Researcher: The target is the calcium-mediated lectin domain-containing protein from Rhodobium.

Target sequence: MASKTILLQSIPKNWYMAWNINTQAAFNICVTLKDDSKTYVDNQCNASQSFMPPLSTGYQQVVGSNMQLQITIASSDTIKTVLQPYSVPSDTGAIIGQGYNLLLEDSNDDDYNDLYASIIAWKASG

Starting minibinder: SMSDDELRRIAALYEDSDKLEELYAALDSMSDDDLRAFKRVVAEEYKDDPNARYFLLFMAEQKLEERAEAA

A model of the two together, with the target as the first chain:
Amino acid sequence: MASKTILLQSIPKNWYMAWNINTQAAFNICVTLKDDSKTYVDNQCNASQSFMPPLSTGYQQVVGSNMQLQITIASSDTIKTVLQPYSVPSDTGAIIGQGYNLLLEDSNDDDYNDLYASIIAWKASG
Amino acid sequence: SMSDDELRRIAALYEDSDKLEELYAALDSMSDDDLRAFKRVVAEEYKDDPNARYFLLFMAEQKLEERAEAA
């Protein structure tokens, strides 16, 4: 069993967060997305080698601080990730979005496509 | 107060996703004056890397805003 917690602390409280989490792996990959106050994705699992449909997709206002993504793979000994944090500026330089892209490798082939998570938050509701 | 070299080292933690927790902890520990110095150093050090610059400046500004609201 391997598990990893990814800290997404740039996601501000009270902003509106959208997420897409896709897997394409034979192993059962389970994820939880939560902050200090609310769970947005509660231990949802997928073991499909098809990228679609996503393990989870959603859109919610951020209630707490310290956003994190927890990943558990019972059948794997290791989890390797690459996390790309980013900000989205307006043309005047004001930051209108905060986000993360995550790629994950659950075993030996180092292609880092067993899980893809895309998370973006913006200040105003749509 | 923190030196510019220390502030550059902390900013460079952004470049390693395994060190983001250390970056967050360092920002939490900075005084308001250190956070303002961090913003100045980041603006110069990352003038040609807008992705890093915008992210790091936003993190420091969020800390200053949270502290101002709590005061």

Modeller: All structures and binding changes here are computed, and none is confirmed by measurement.

Researcher: Take methionine in place of the binder's Ser17, phenylalanine in place of Tyr54 and leucine in place of Phe55. Loop residue Ser17 touches the target's Leu83; in helix 4, Tyr54 meets its Pro89 and Ile95, and Phe55 its Ser10 and Pro85.

Modeller: This mutant underperforms the starting design in silico, so the start remains our reference. Its placement is uncertain, and any of the changes could be responsible.

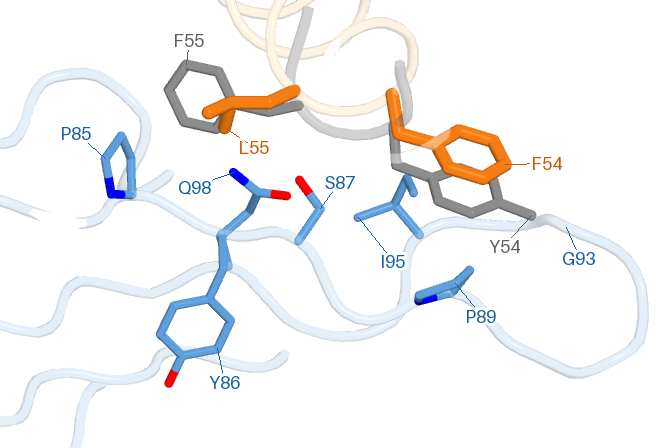
Leucine for Phe55 and phenylalanine for Tyr54 near target Pro85, Pro89 and Ile95, with old side chains gray, new ones orange and target residues blue. Here and below, any dashes link polar atoms that lie close in one sampled model; the text counts only contacts that most of the models share.

Researcher: What about aspartate in place of Tyr24 and leucine in place of Phe58? Tyr24, in helix 2, touches target Leu7 and Gln9 and hydrogen-bonds to Tyr100. Phe58, in helix 4, lies against target Pro12, Trp15, Ile95 and Gln98.

Modeller: The modelled interaction gets weaker, with no dependable binding arrangement. Removing both rings probably sacrifices nonpolar contact.

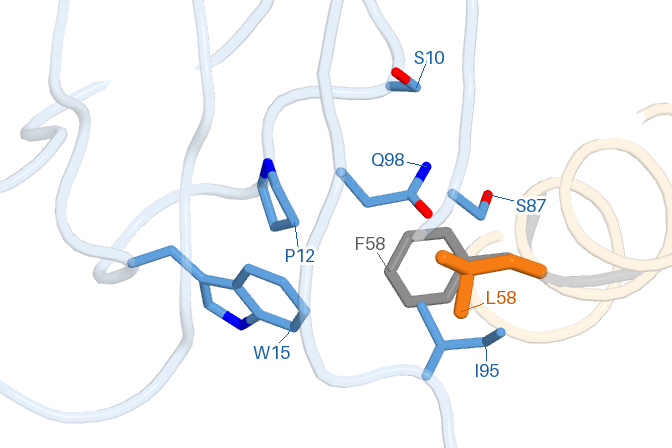
Leucine for Phe58 near target Pro12, Trp15 and Ile95, with the mutant overlaid on the earlier design's pose.

Researcher: And aspartate in place of Glu21, which touches target Leu7 from helix 2, with serine in place of Phe58?

Modeller: That is predicted to be roughly neutral, and the reference stays. Asp21 still reaches Leu7, while Ser58 hydrogen-bonds to target Ser87. That bond may offset the lost ring contacts.

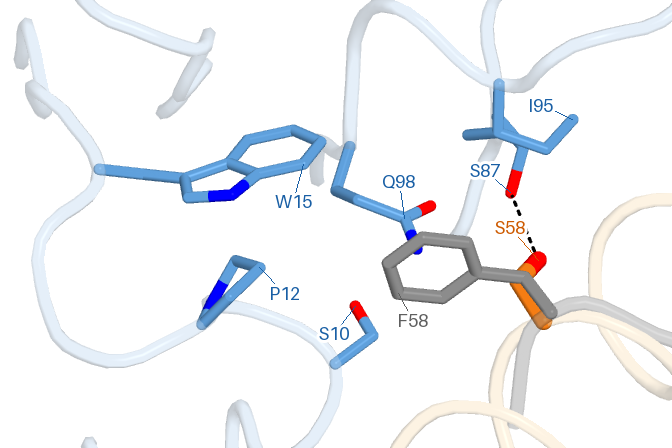
Serine for Phe58 near target Trp15, Ser87 and Ile95.

Researcher: Suppose we put glutamine in place of Ser17, beside target Leu83, and methionine in place of Phe58.

Modeller: It is expected to be a weaker binder, and its position is unresolved. Flexible methionine may imitate a flat ring poorly, though the longer residue at 17 could also matter.

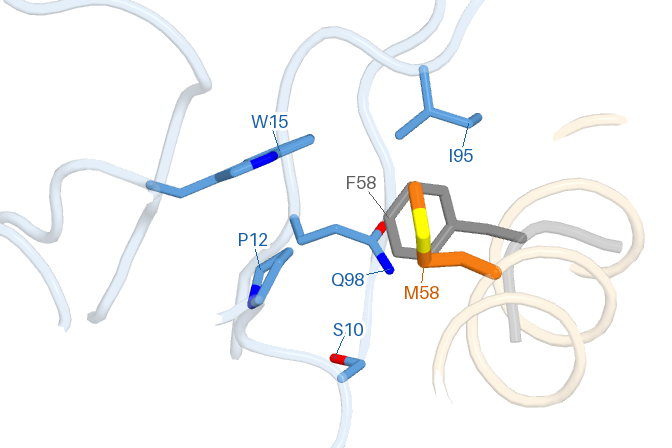
Methionine for Phe58 near target Pro12, Trp15 and Ile95.

Researcher: How about proline in place of Asp18 and alanine in place of Leu20? Asp18, in the loop, grazes target Lys4; Leu20, in helix 2, rests against target Leu83 and Pro85.

Modeller: The pair is predicted to be deleterious. There is no reliable complex to inspect, but alanine offers less hydrophobic surface, and proline may constrain the loop.

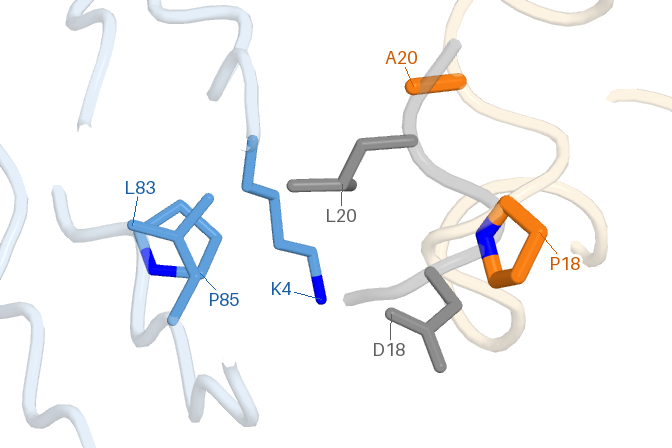
Alanine for Leu20 and proline for Asp18 near target Lys4, Leu83 and Pro85.

Researcher: What of serine in place of Asp18, by target Lys4, with leucine in place of Phe55, by target Ser10 and Pro85?

Modeller: It underperforms in silico, without a clear docking position. Both mutants containing Leu55 fall behind, hinting that a ring suits Pro85 better, although neither isolates that change.

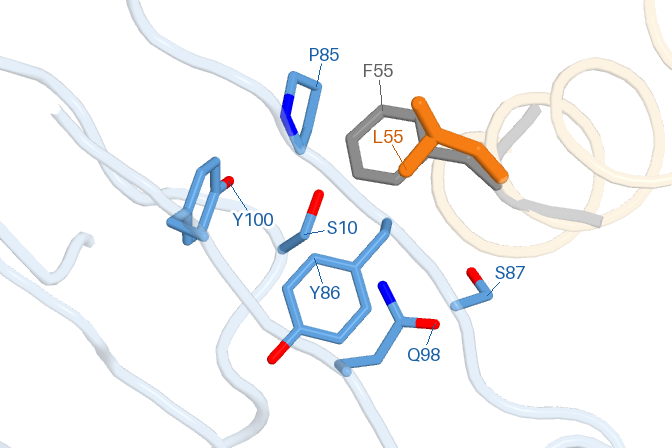
Leucine for Phe55 near target Ser10, Pro85 and Tyr100.

Researcher: Consider phenylalanine in place of Tyr24, the partner of target Tyr100, and methionine in place of Phe55.

Modeller: The modelled interaction weakens, and the geometry is uncertain. Position 24 loses its hydroxyl and position 55 its ring; this mutant cannot separate the two effects.

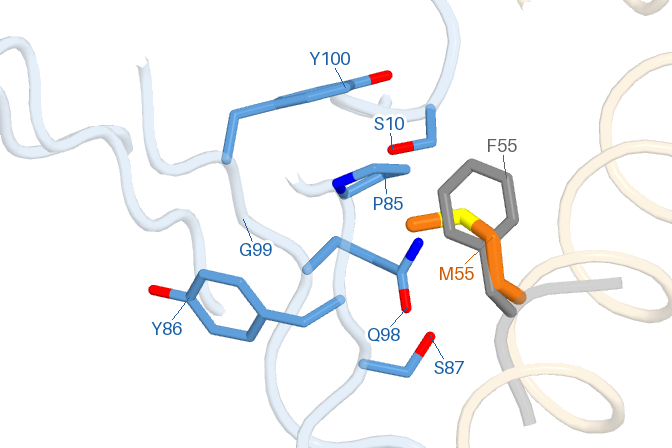
Methionine for Phe55 near target Ser10, Pro85 and Tyr100.

Researcher: Now take aspartate in place of Glu21, aspartate in place of Tyr54 and arginine in place of Phe58. The originals contact target Leu7 and the patch around Pro89, Ile95 and Trp15.

Modeller: A weaker binder is expected, with no trustworthy placement. Charged groups are costly to take out of water, so they probably suit that largely nonpolar patch poorly.

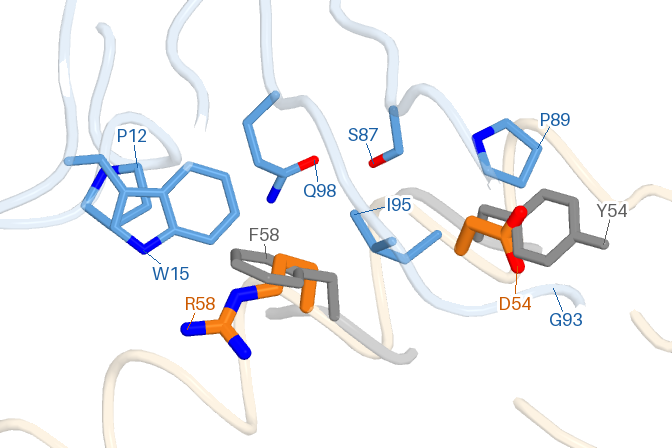
Arginine for Phe58 and aspartate for Tyr54 near target Trp15, Pro89 and Ile95.

Researcher: What about phenylalanine in place of Tyr24 with leucine in place of Gln62? Tyr24 bonds to target Tyr100, and Gln62, in helix 4, just brushes target Pro12.

Modeller: This mutant outperforms the reference in silico by a wide margin and replaces it, so both changes carry forward. Phe24 keeps the Leu7 and Gln9 contacts without the hydrogen bond, and Leu62 settles against target Ser10. Elsewhere, the binder's Ser17 gains a hydrogen bond to the Leu83 backbone, and its Lys63 one to Gln9.

Leucine may extend the hydrophobic face of helix 4, though neither change earns the credit alone. The hydroxyl at 24 appears dispensable here, which casts suspicion on Met55 in the earlier pairing.

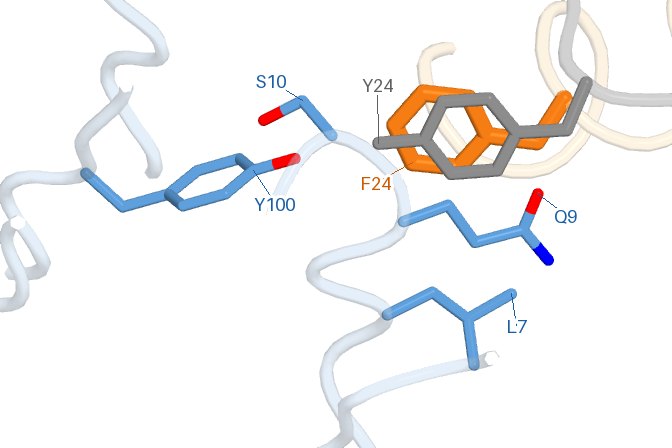
Phenylalanine for Tyr24 near target Leu7, Gln9 and Tyr100.

Researcher: From that reference, take glutamine in place of Glu21, alanine in place of Tyr54 and arginine in place of Phe58. The old residues touch target Leu7 and the Ile95 patch.

Modeller: That is predicted to be strongly deleterious, and the binder finds no convincing position. Again both rings over Ile95 are gone, which is a plausible cause.

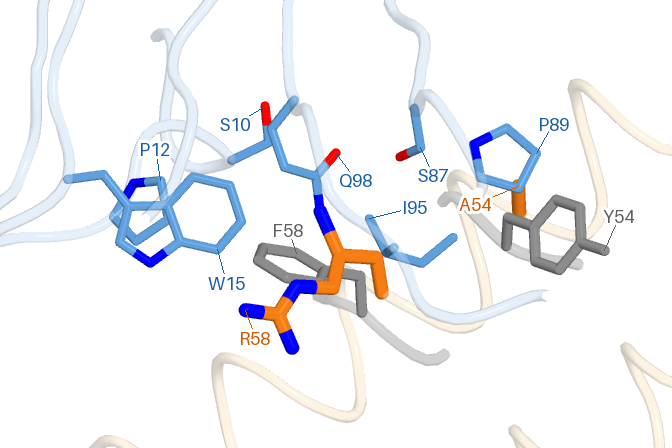
Arginine for Phe58 and alanine for Tyr54 near target Trp15, Pro89 and Ile95.

Researcher: And alanine in place of Tyr54 with serine in place of Phe58, both of which contact target Ile95?

Modeller: The modelled interaction gets much weaker, with placement unresolved. Ser58 was tolerated in an earlier background that kept Tyr54, so two small residues together may leave too little covering this patch.

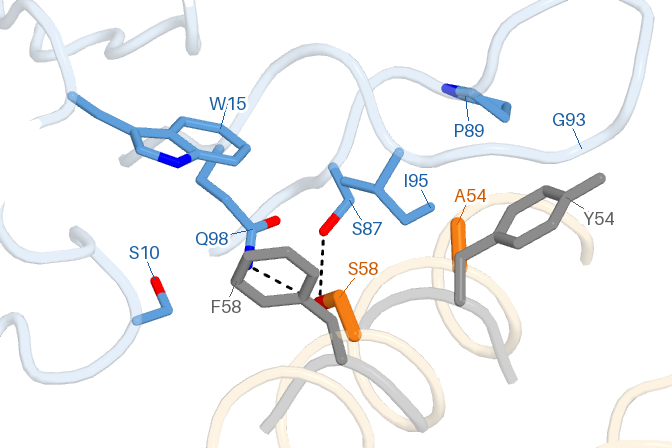
Serine for Phe58 and alanine for Tyr54 near target Trp15, Pro89 and Ile95.

Researcher: Consider aspartate in place of Ser17, glutamate in place of Asp18 and alanine in place of Glu21. Ser17 bonds to the target's Leu83 backbone, Asp18 now skims its Thr81, and Glu21 touches its Leu7.

Modeller: This is expected to be a stronger binder and becomes the reference, with all three changes retained. Asp17 keeps the backbone bond and also nestles against Leu83, Glu18 makes no lasting target contact, and Ala21 still meets Leu7. Helix-friendly alanine may suit a leucine neighbour better than a charged side chain does, but the contributions are not separable.

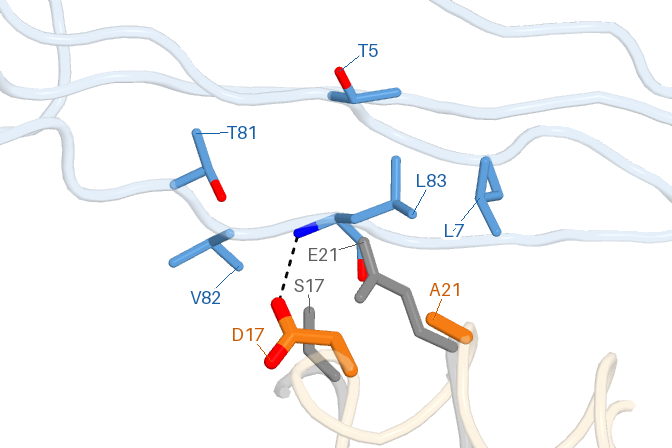
Aspartate for Ser17 and alanine for Glu21 near target Leu7 and Leu83.

Researcher: What about asparagine in place of Asp28, isoleucine in place of Tyr54 and asparagine in place of Met59? Asp28, in helix 2, grazes target Gln9; Tyr54 covers Pro89 and Ile95; Met59, in helix 4, lies along Gln9 and Ser10.

Modeller: It underperforms badly in silico and yields no reliable arrangement. Isoleucine lacks tyrosine's broad face, and asparagine is shorter and more polar than methionine; either could loosen helix 4.

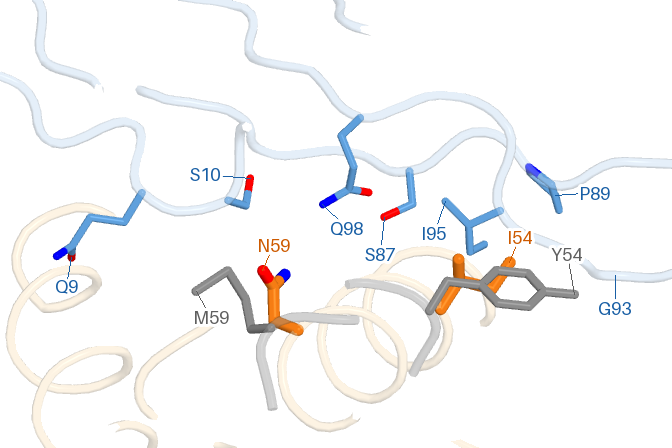
Isoleucine for Tyr54 and asparagine for Met59 near target Gln9, Ser10, Pro89 and Ile95.

Researcher: Suppose we put leucine in place of Glu18, tyrosine in place of Phe55 and aspartate in place of Glu66. Glu18 is off the interface, Phe55 meets target Ser10 and Pro85, and Glu66, in helix 4, brushes target Ser65.

Modeller: A much weaker binder is expected. Yet Tyr55 keeps those contacts and adds packing and a hydrogen bond with target Tyr100, while Leu18 stays clear and Asp66 still skims Ser65. The contacts do not explain the loss, and an extra hydrogen bond evidently guarantees nothing.

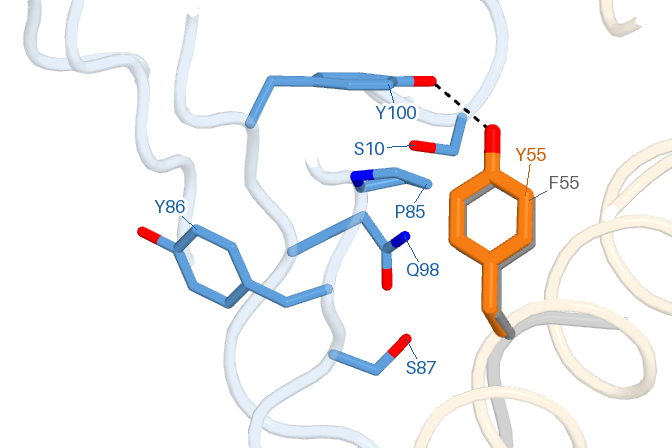
Tyrosine for Phe55 near target Ser10, Pro85 and Tyr100.

Researcher: How about tyrosine in place of Phe58, against target Trp15 and its neighbours, and arginine in place of Glu69, a helix 4 residue with no persistent target contact?

Modeller: The pair is predicted to be highly deleterious, and the complex is poorly defined. A hydroxyl on the end of the ring may not fit, though the charge reversal at 69 could contribute.

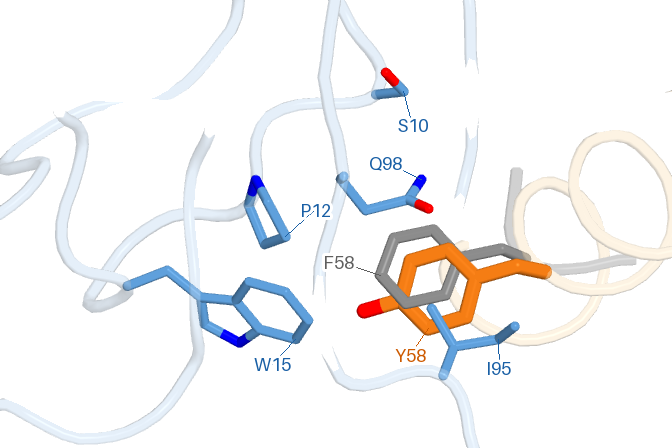
Tyrosine for Phe58 near target Pro12, Trp15 and Ile95.

Researcher: Take glutamate in place of Tyr14, isoleucine in place of Asp17 and methionine in place of Leu62. Tyr14, in helix 1, touches target Pro85; Asp17 bonds to Leu83; Leu62 now contacts Ser10 and Pro12.

Modeller: The modelled interaction becomes far weaker, with no settled position. Glutamate removes a ring from Pro85, and isoleucine's side chain cannot hydrogen-bond. Both are plausible costs, and Met62 cannot be judged separately.

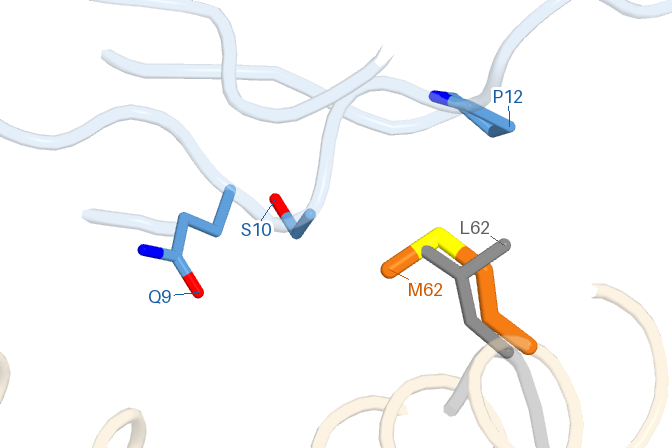
Methionine for Leu62 near target Gln9, Ser10 and Pro12.

Researcher: And methionine in place of Phe58, in the Trp15 patch, with arginine in place of Glu66, at the edge of target Ser65?

Modeller: It greatly underperforms in silico, again without a dependable placement. Met58 has now fallen behind with different accompanying changes, suggesting that it replaces the ring poorly, though Arg66 may share the blame.

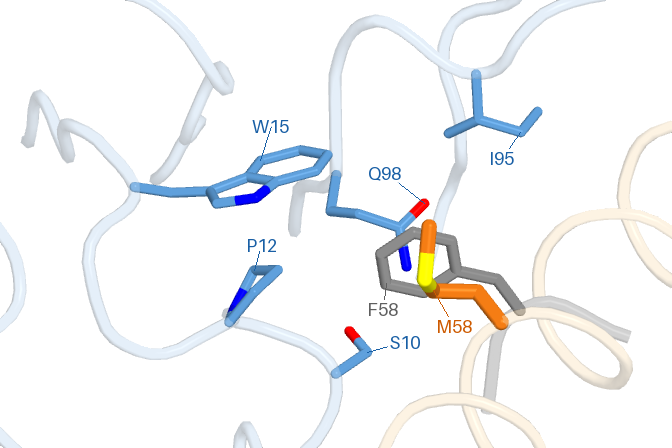
Methionine for Phe58 near target Pro12, Trp15, Ile95 and Gln98.

Researcher: Which design is best overall?

Modeller: The reference carrying Asp17, Glu18, Ala21, Phe24 and Leu62. It is predicted to bind far better than the start, and its modelled interface is confident.

Final sequence: SMSDDELRRIAALYEDDEKLAELFAALDSMSDDDLRAFKRVVAEEYKDDPNARYFLLFMAELKLEERAEAA

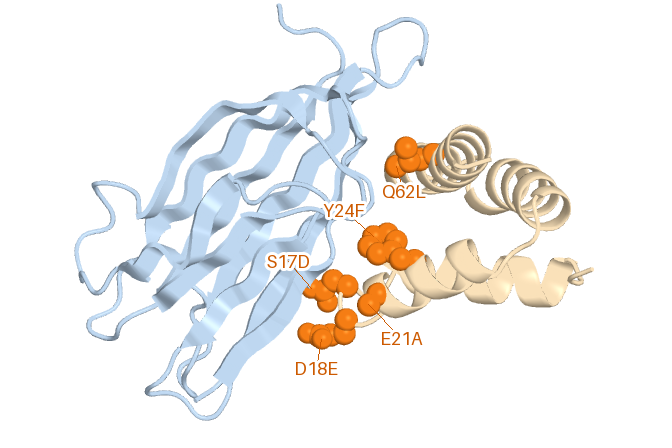
The final complex, with the target pale blue, the binder pale orange and side chains that differ from the start as orange spheres.

Researcher: So what does this target want from a binder?

Modeller: The predictions favor a largely nonpolar face with hydrogen bonds at its edges. On helix 4, that means Tyr54 over target Pro89 and Ile95, Phe55 against Ser10 and Pro85, and Phe58 among Pro12, Trp15, Ile95 and Gln98. Met59 and Leu62 extend the contact around target Ser10.

The binder's Tyr14 and Leu20 also cover target Pro85, while small Ala21 and aromatic Phe24 meet Leu7. Its Asp17 and Lys63 supply hydrogen bonds to the Leu83 backbone and Gln9.

The predictions disfavor stripping or charging positions 54 and 58 together, and every mutant that replaces Tyr54 or Phe55 falls behind. At 58, serine is the only substitute seen in a mutant that holds level. Because the changes come in groups, these preferences are firmer for combinations than for any single residue.